Fitting an antibody to an acidic helical surface of CutA

How can a binder cover carboxylates and amides without wasting their hydrogen bonds to water? This site on the divalent-cation tolerance protein CutA, from Acidobacteriota, mixes such polar groups with small hydrophobic patches, mostly on helices. The binder is an antibody Fv.

Target: MTEACVIFTTCGSEETALTIAAALVDQGVAACVNILPGLKSYYYYMGGTHLDEEVMLMIKSTKDRFEDVSQVITELHTYEVPEILMFPVEAASPAFLDWVRQSIAKPEYP

Starting design: VH: QVQLQESGPGLVKPSQTLSLTCSFSGFSSKIKTPAIGWIRQPSGKGLEWLAHITTFGRESYNPSLKSRLTISKDTSKNQVSLKITSVTAADTAVYFCARLNQKIMALDSWGQGTLVTVSS VL: DIQMTQSTSSLSASVGDRVTITCRASQSVEFFLNWYQQKPGKAVKLLIYWISKLQSGVPSRFSGSGSGTDYTLTISSLQQEDFATYFCQQALLHPYTFGQGTKLEIK

Here is the predicted structure of the unmutated complex.
Amino acid sequence: MTEACVIFTTCGSEETALTIAAALVDQGVAACVNILPGLKSYYYYMGGTHLDEEVMLMIKSTKDRFEDVSQVITELHTYEVPEILMFPVEAASPAFLDWVRQSIAKPEYP
Amino acid sequence: QVQLQESGPGLVKPSQTLSLTCSFSGFSSKIKTPAIGWIRQPSGKGLEWLAHITTFGRESYNPSLKSRLTISKDTSKNQVSLKITSVTAADTAVYFCARLNQKIMALDSWGQGTLVTVSS
Amino acid sequence: DIQMTQSTSSLSASVGDRVTITCRASQSVEFFLNWYQQKPGKAVKLLIYWISKLQSGVPSRFSGSGSGTDYTLTISSLQQEDFATYFCQQALLHPYTFGQGTKLEIK
């Protein structure tokens, strides 16, 4: 297992998705965010089935920043309970891992 | 009722370091430290974004000025500071601080500005 | 850098006129396009964000539109208090950049 992770969240619009992506990168809690439009979400809720169009964010960060990433998503998301799922990265090329670490801001300390 | 107030020296000699302070108040209890940016406007000219600092401490600088700029915050005093080294007459401007609202990516609350003149 | 161009530096109009101020970006800014109003002696005021969304407290006579690289700010019926300089701004990529400003003068 590396220190890296991929975090997924889904949004109801490209506007929300890009706003979250820009904030995550600008605040330095993610190295990169891929915005994947054209998601069809099929699910069961309140006694029936639903089909919605959504946008997925694939967020590259480190495991020790998951709580910071979650905070930014929660503050900016339009959903009351947004999906926020972290997947640890088993292996990645050393150059990619170096780039991820260098792209993420250090937590603020007094 | 977010409030921002710039404080600066008024007059600075060439080659010296210009120091500016933004004091801010009126945040909700949920926001510990807002994202604060600095923008300047030379007389009769447009607005130029200089830098901002975010809640998690990310410092972002205008690349054309990055070697001369330092932004920092003091959370105990609710202050954000900007230093500009090696000033010239080209740095004469009104300097504003503003809150960067990252929900909308806009500068949604601005101070009144403080004039800084670089002159011998 | 993304350059923001306001080709008209000043514009004269009468109270009651419909006024349009234009702004062109050197590349797409998606929807991170903002408009600000600056009056002498007053704090700069955000009018519009996300191309067309009105900031709280801004009169409904202000509107924004556009897509791609071309954007407009419209005042549907000009009032005396609208004498000011107007700036567009992109907030997609660093450095955030502003147009040169359009000064609106009332005849």
């Amino acid at each position: 297992m590396t220190e890296a992770c991929v975090i997924f969240t889904t949004c109801g619009s490209e506007e929300t998705a890009l706003t979250i992506a820009a904030a995550l990168v600008d605040q330095g809690v993610a190295a990169c965010v891929n915005i994947l439009p054209g998601l069809k979400s099929y699910y069961y809720y309140m006694g029936g089935t639903h089909l919605d169009e959504e946008v997925m964010l694939m967020i590259k960060s480190t495991k020790d920043r998951f709580e910071d990433v979650s905070q930014v998503i929660t503050e900016l998301h339009t959903y009351e309970v947004p999906e926020i799922l972290m997947f640890p990265v088993e292996a990645a090329s050393p150059a990619f891992l170096d780039w991820v670490r260098q792209s993420i801001a250090k937590p603020e300390y007094p | 009722q977010v409030q921002l107030q710039e404080s600066g020296p008024g007059l600075v000699k060439p080659s010296q370091t210009l120091s500016l302070t933004c004091s801010f108040s009126g945040f909700s209890s949920k926001i510990k430290t807002p994202a604060i940016g600095w923008i300047r406007q030379p007389s009769g000219k447009g607005l130029e974004w200089l830098a901002h600092i975010t809640t998690f401490g990310r410092e972002s600088y205008n690349p054309s000025l990055k070697s001369r700029l330092t932004i920092s915050k003091d959370t105990s005093k609710n202050q954000v500071s900007l230093k500009i080294t090696s000033v010239t007459a080209a740095d004469t401007a009104v300097y504003f601080c503003a809150r960067l609202n990252q929900k909308i990516m806009a500068l949604d609350s601005w101070g009144q500005g403080t004039l800084v003149t670089v002159s011998s | 850098d993304i350059q923001m161009t306001q080709s008209t530096s000043s514009l004269s109009a009468s109270v009651g006129d419909r006024v349009t101020i234009t702004c062109r970006a050197s590349q797409s800014v998606e929807f991170f396009l903002n408009w600000y109003q600056q009056k002498p002696g007053k704090a700069v005021k955000l009018l519009i964000y996300w191309i067309s969304k009105l900031q709280s407290g801004v009169p409904s006579r202000f509107s924004g539109s556009g897509s791609g690289t071309d954007y407009t700010l419209t005042i549907s019926s000009l009032q005396q208090e609208d004498f000011a300089t107007y700036f567009c701004q992109q907030a997609l990529l660093h450095p955030y950049t502003f147009g040169q400003g359009t000064k609106l003068e009332i005849k």

All structures are computed, and each change in binding is a model's judgment of the interface rather than a measurement. Numbering is sequential along each chain. Binder residues are marked heavy or light, and unmarked residues belong to the target. Each round modifies the incumbent, the best design so far, and is compared with it.

Round 1. What does heavy L100K + light F31Y + light L92Y + light Y96I do?

Prediction: The variant is expected to be a much weaker binder. Heavy Lys100 gains a salt bridge to Asp26 and light Tyr31 adds hydrogen bonds to Glu15 and Thr19, while light positions 92 and 96 lose only marginal contacts. These contacts do not explain the drop.

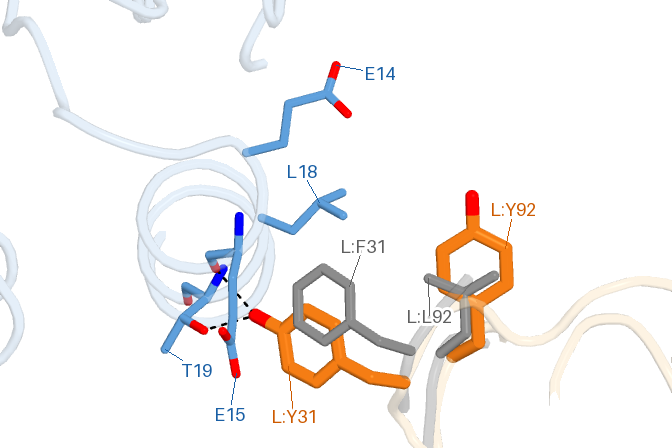
Light F31Y and L92Y are shown near Glu15, Leu18 and Thr19, with old side chains gray, new ones orange and target residues blue. In every panel, a dashed line is a polar contact in that particular model; some don't hold up in repeat predictions, and the text doesn't count them.

Round 2. How does heavy H52D + F56S + S60K + L100T fare?

Prediction: Predicted affinity is much lower. Asp26 loses its hydrogen bonds to heavy His52 and light His94, though it gains a salt bridge to heavy Lys60. Heavy Ser56 bonds to the Gln27 backbone but gives up the phenyl ring's packing against Gln27, Val29 and Asp68. A new carboxylate near Asp26 may also be repelled.

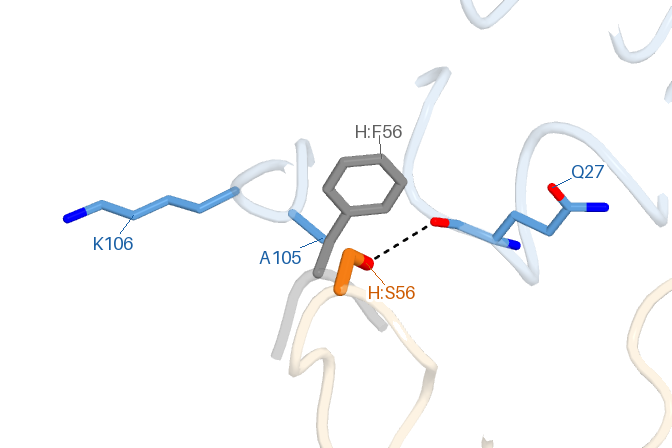
Heavy F56S is shown with Gln27, Ala105 and Lys106, the old binder laid onto the new pose.

Round 3. What about light F32R alone?

Prediction: A weaker binder is expected. Light Phe32 rests against Leu18 and Ala22, which arginine only grazes, so this patch probably prefers a nonpolar partner. The salt bridge from heavy Lys73 to Glu108 and the hydrogen bond from heavy Gln102 to Asp26 also disappear.

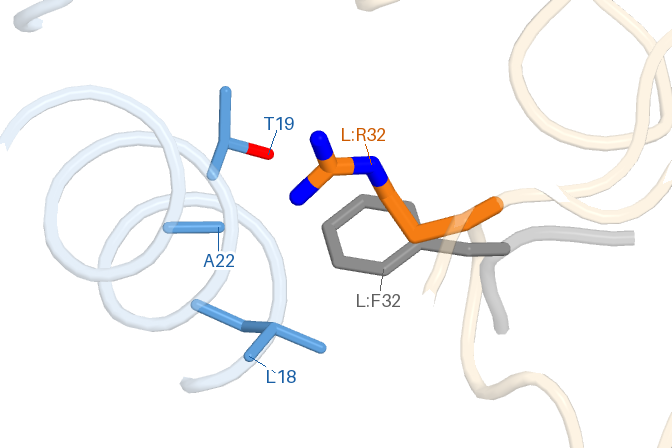
Light F32R is shown beside Leu18, Thr19 and Ala22.

Round 4. What follows from heavy F56N + heavy Q102L + light L92W + light Y96K?

Prediction: Modelled affinity is far lower. Heavy Asn56 bonds to Gln27 but leaves Val29 and Asp68, and heavy Leu102 cannot reproduce glutamine's hydrogen bonds to Asp26 and Gln27. Such losses may outweigh the new contact between light Trp92 and Leu18.

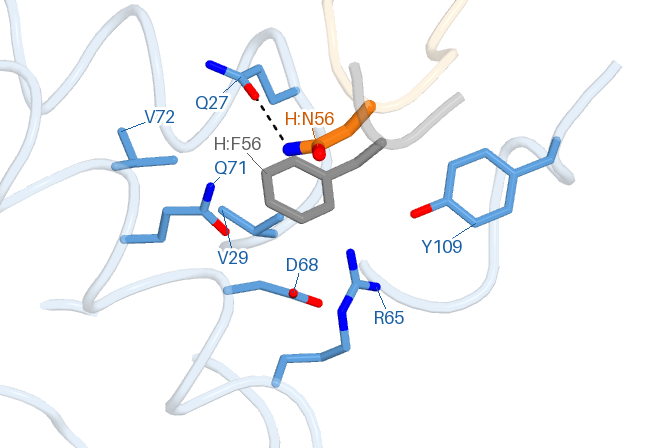
Heavy F56N is shown with Gln27, Val29 and Asp68.

Round 5. How does heavy T54K + heavy F56R + light F31Y + light H94W compare?

Prediction: This is expected to be a much weaker binder. The replaced residues touched Gln27, Val29, Asp26 and Leu18, among others. No reliable pose emerges, so the new contacts are unknown.

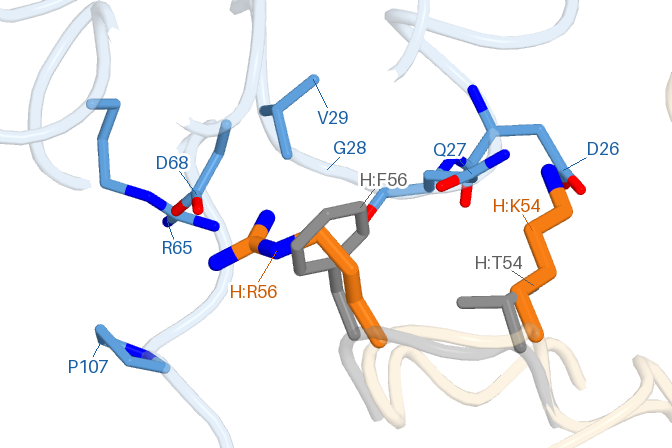
Heavy F56R and T54K are shown near Asp26, Gln27 and Val29, the variant laid onto the earlier design's pose.

Round 6. And heavy F56D + heavy K103N + light F31G + light Y96W?

Prediction: Computed affinity is far lower. The variant cannot be placed with confidence. It removes the rings that covered Val29 and Leu18 and the lysine that met Leu76, and heavy Asp56 could plausibly repel Asp68.

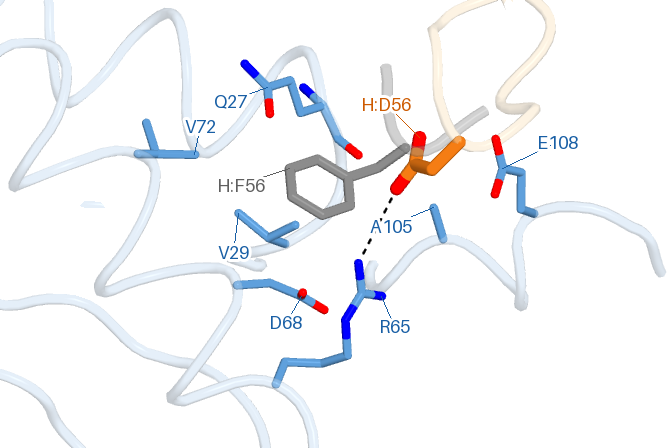
Heavy F56D is shown with Val29, Arg65 and Asp68.

Round 7. What happens with heavy T54I + heavy F56I + heavy R58N + light Y96F?

Prediction: A much weaker binder is expected. The original heavy residues fit around the stretch from Asp26 to Val29. Branched isoleucines may suit it poorly, but the pose is too uncertain to tell.

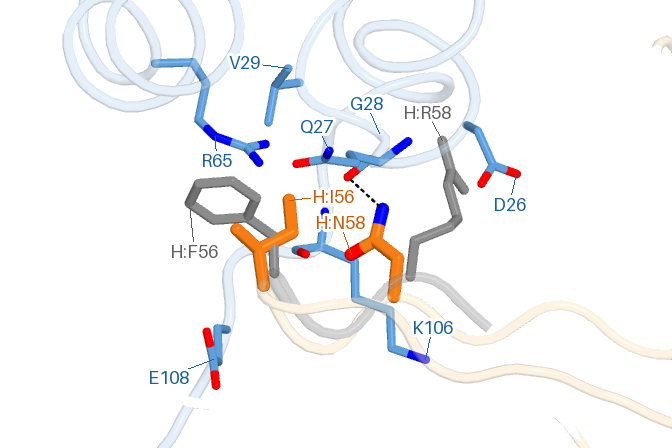
Heavy F56I and R58N are shown along Asp26, Gln27, Gly28 and Val29.

Round 8. What does heavy Q102L do by itself?

Prediction: Predicted affinity is about the same, and the incumbent stays. Leucine trades hydrogen bonds to Asp26 and Gln27 for packing against both, apparently an even exchange in this setting.

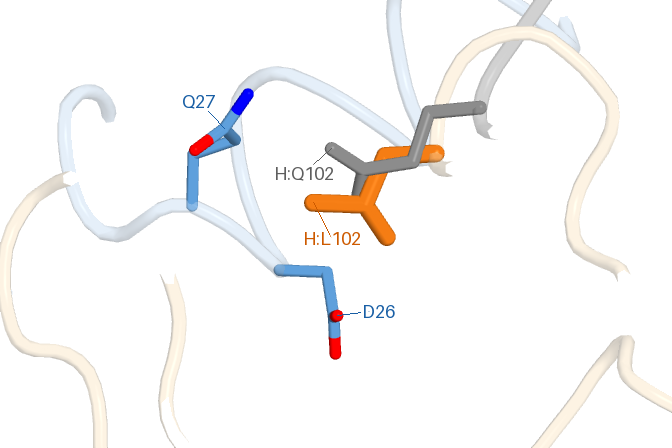
Heavy Q102L is shown beside Asp26 and Gln27.

Round 9. What does heavy L100N do by itself?

Prediction: Predicted affinity is higher, and this variant becomes the incumbent. Leucine only brushed Asp26, and asparagine makes no lasting target contact. Elsewhere, heavy Lys73 loses its salt bridge and light Phe32 leaves Ala22. The contacts do not account for the gain, though a small neutral amide may sit more comfortably near Asp26.

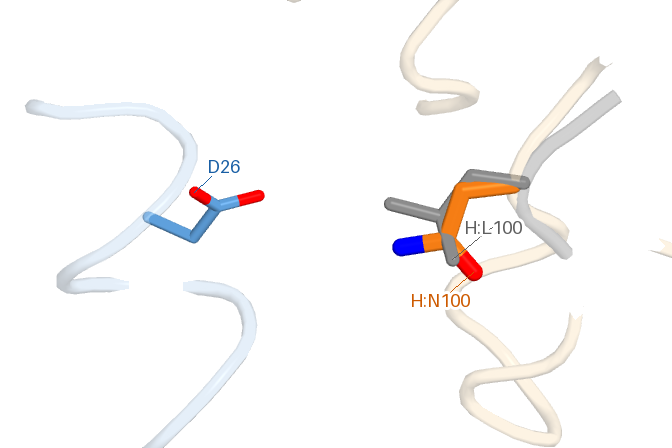
Heavy L100N is shown with Asp26.

Round 10. How does heavy K32N + H52K + R58W + M105I fare?

Prediction: It is expected to be a far weaker binder. The substitutions remove heavy His52, a hydrogen-bond partner of Asp26, and heavy Arg58, which bonded to the Ser103 backbone. Either might matter, but there is no dependable pose to inspect.

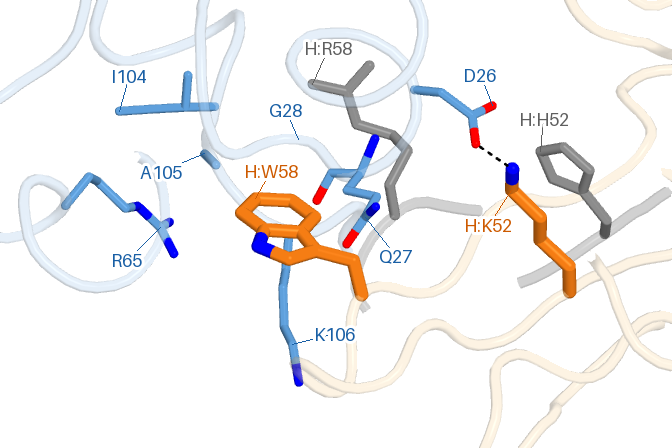
Heavy R58W and H52K are shown near Asp26, Gln27, Gly28 and Ala105.

Round 11. What about heavy F56Y + R58I + Q102N + K103Y?

Prediction: Modelled affinity is much lower. Several partners of Gln27 change at once, along with the lysine against Leu76. Some of these substitutions look conservative, but the pose is unresolved and none can be singled out.

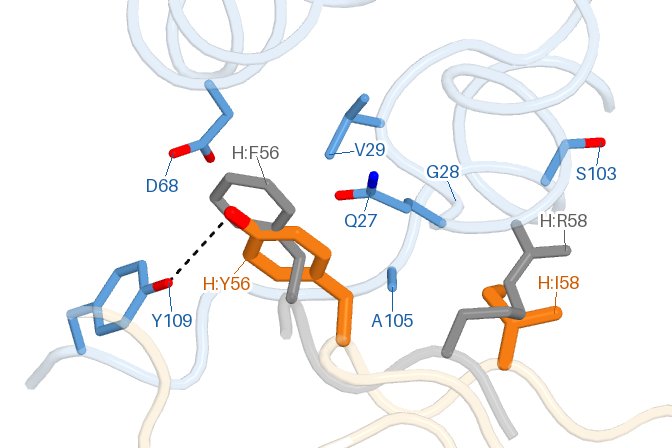
Heavy F56Y and R58I are shown with Gln27, Val29, Asp68 and Ser103.

Round 12. What follows from heavy P34Y + heavy T55S + heavy R58N + light F31Q?

Prediction: A much stronger binder is expected, and all four substitutions join heavy L100N in the incumbent. Heavy Ser55 and the backbone of heavy Tyr34 hydrogen-bond to Gln27, which their predecessors hardly reached. Heavy Asn58 bonds to the Asp26 backbone, where arginine bonded to that of Ser103. Light Gln31 exchanges packing on Leu18 for hydrogen bonds to Thr19 and the Glu15 backbone.

The backbones of heavy Lys30 and heavy Lys32 also gain bonds to Gln71 and Gln27, respectively. This suggests that the first heavy-chain loop seats more closely, although no single substitution can take the credit.

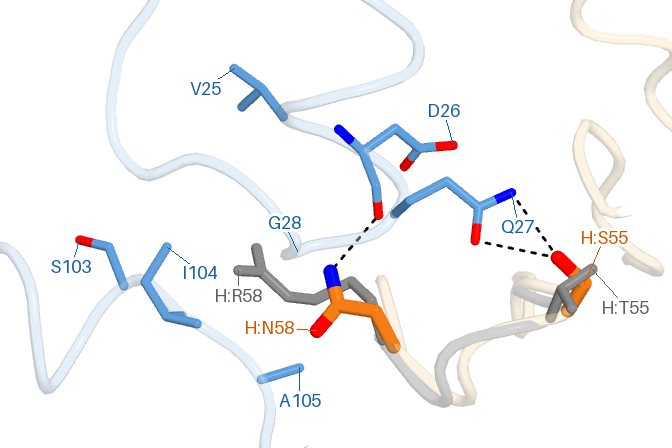
Heavy R58N and T55S are shown with Asp26, Gln27, Gly28 and Ser103.

Round 13. How does heavy T33N + heavy F56Q + light Q31H + light H94M compare?

Prediction: Computed affinity is far lower. Heavy Thr33 nestled among Val72, Glu75 and Leu76 and hydrogen-bonded to Glu75, whereas asparagine holds none of them. Heavy Gln56 loses Gln27, and light Met94 loses the bond to Asp26. Backbone bonds from heavy Lys30 and heavy Lys32 go too, suggesting a loosened loop.

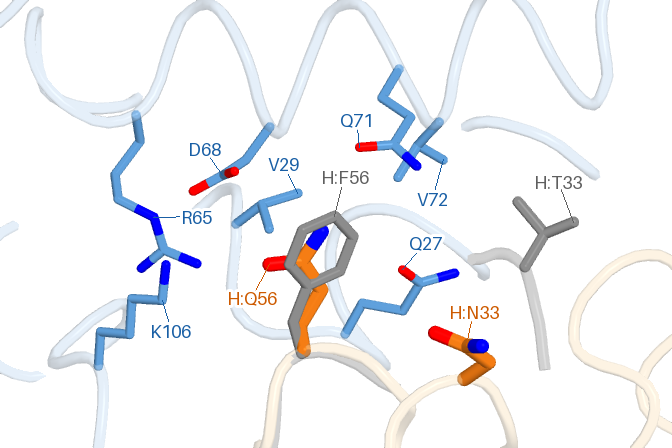
Heavy F56Q and T33N are shown with Gln27, Val29, Asp68 and Val72.

Round 14. What does heavy Q102L do in the present incumbent?

Prediction: This time predicted affinity is lower. Leucine touches Gln27 but forfeits the hydrogen bonds to Asp26 and Gln27 and the contact with Ala23. Heavy Tyr34 also loses its backbone bond to Gln27. The same substitution was neutral in round 8, so the glutamine's value seems to depend on the polar network around it.

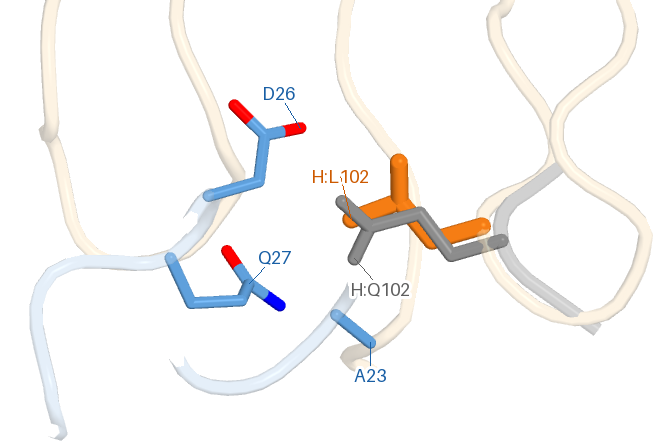
Heavy Q102L is shown beside Ala23, Asp26 and Gln27.

Round 15. What happens with heavy I31T + S55T + N58K + M105F?

Prediction: Expected affinity is essentially unchanged, so the incumbent remains. Heavy Thr55 preserves the bond to Gln27. Heavy Lys58 still lies against Gln27 and Gly28 but drops the Asp26 backbone bond, and heavy Thr31 eases away from Glu75. Heavy Phe105 adds Thr19 to the contacts with Ala22 and Ala23. Gains and losses may cancel.

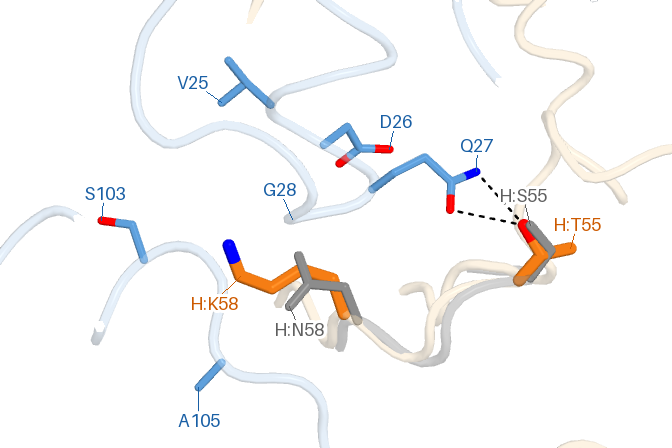
Heavy N58K and S55T are shown with Asp26, Gln27 and Gly28.

Round 16. And heavy T33R + heavy F56N + heavy S60K + light Q31N?

Prediction: The variant is expected to be a weaker binder. Heavy Arg33 forms a salt bridge with Glu75, but heavy Asn56 abandons Val29 and Asp68, and the shorter light Asn31 misses Thr19. Backbone bonds from heavy Lys30 and heavy Lys32 are lost as well. Added positive charge apparently cannot make up for the poorer fit.

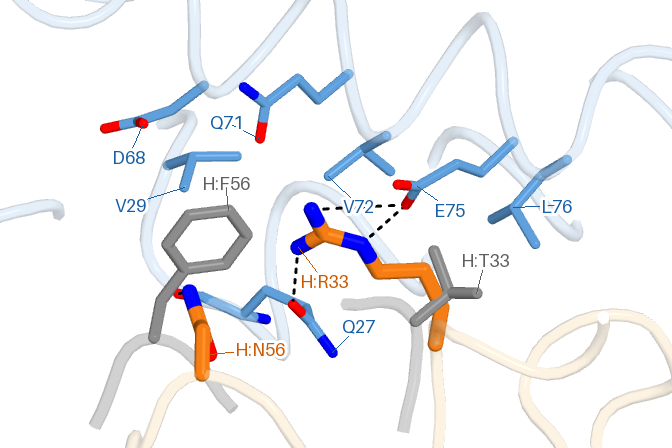
Heavy T33R and F56N are shown with Gln27, Val29, Val72 and Glu75.

Round 17. What about heavy I31R alone?

Prediction: Predicted affinity holds about level, and the substitution is not kept. Isoleucine leans on Glu75, while arginine only skims it and forms no salt bridge. A nearby opposite charge does not guarantee a pairing.

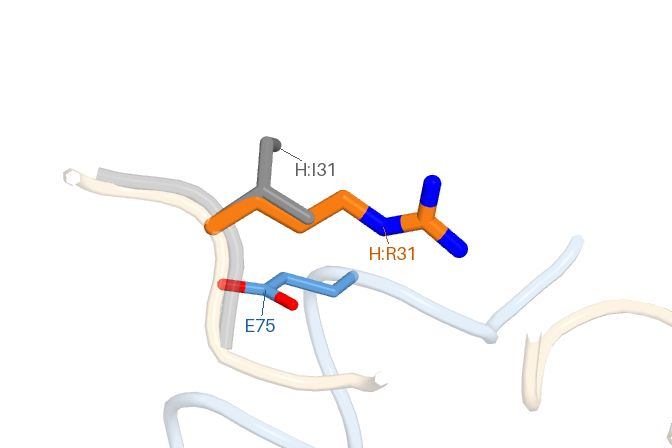
Heavy I31R is shown beside Glu75.

Round 18. How does heavy S55N + heavy F56H + light Q31A + light L92W fare?

Prediction: Modelled affinity is lower. Heavy His56 retains contact with Val29 and Asp68, and light Trp92 reaches Leu18. However, heavy Asn55 loses the hydrogen bond to Gln27, light Ala31 loses those to Glu15 and Thr19, and the first heavy-chain loop sheds backbone bonds. These polar losses may outweigh the gains.

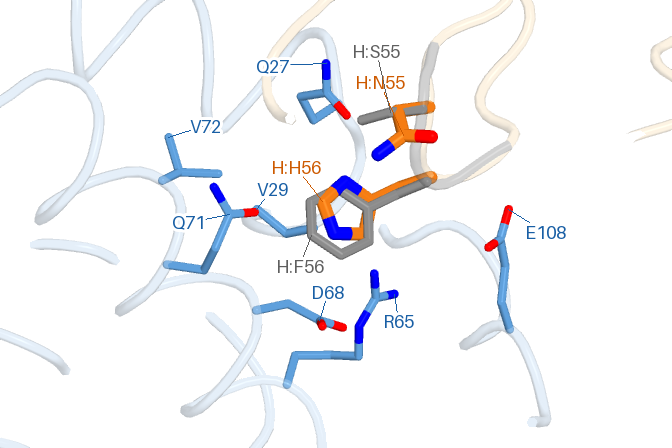
Heavy F56H and S55N are shown with Gln27, Val29, Asp68 and Glu108.

The best design overall is the incumbent from round 12, carrying heavy P34Y + T55S + R58N + L100N and light F31Q. Its predicted affinity is much higher than that of the starting design, and its interface is modelled with confidence.

Final design: VH: QVQLQESGPGLVKPSQTLSLTCSFSGFSSKIKTYAIGWIRQPSGKGLEWLAHITSFGNESYNPSLKSRLTISKDTSKNQVSLKITSVTAADTAVYFCARNNQKIMALDSWGQGTLVTVSS VL: DIQMTQSTSSLSASVGDRVTITCRASQSVEQFLNWYQQKPGKAVKLLIYWISKLQSGVPSRFSGSGSGTDYTLTISSLQQEDFATYFCQQALLHPYTFGQGTKLEIK

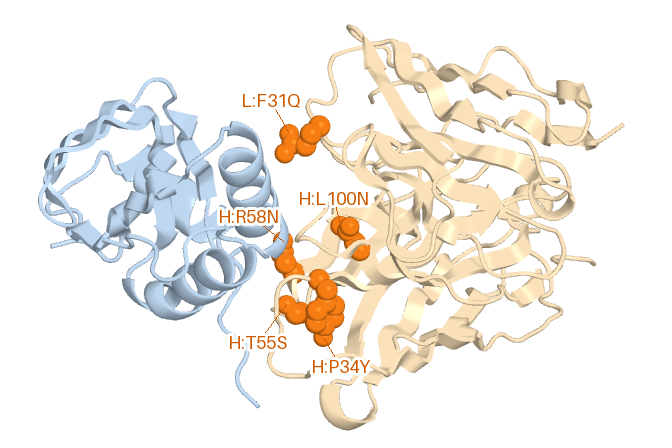
The whole final complex is shown with the target pale blue, the binder pale orange and the side chains that differ from the start as orange spheres.

The predictions favor a binder that surrounds Asp26 and Gln27 with hydrogen-bond partners. Heavy His52 and light His94 serve Asp26, small hydroxyl residues at heavy 54 and 55 serve Gln27, and heavy Gln102 spans both. Asparagine suits heavy 58, though lysine is tolerated in one combination, and it is preferred to leucine at heavy 100 despite making no steady contact.

Around this center, they favor heavy Thr33 against Val72, Glu75 and Leu76, an amide at light 31 long enough to reach Thr19, a nonpolar ring at light 32 over Leu18, and a hydrophobic side chain at heavy 105 over Ala22 and Ala23. Heavy Phe56 looks worth keeping over Val29: every variant lacking it has lower predicted affinity, although it is never changed alone.

The predictions argue against stripping Asp26 of its histidines, trading those aromatic rings for charges, or adding lysine and arginine merely because the surface is acidic. They favor well-placed, mostly neutral hydrogen bonds, including those of the backbone, flanked by close packing.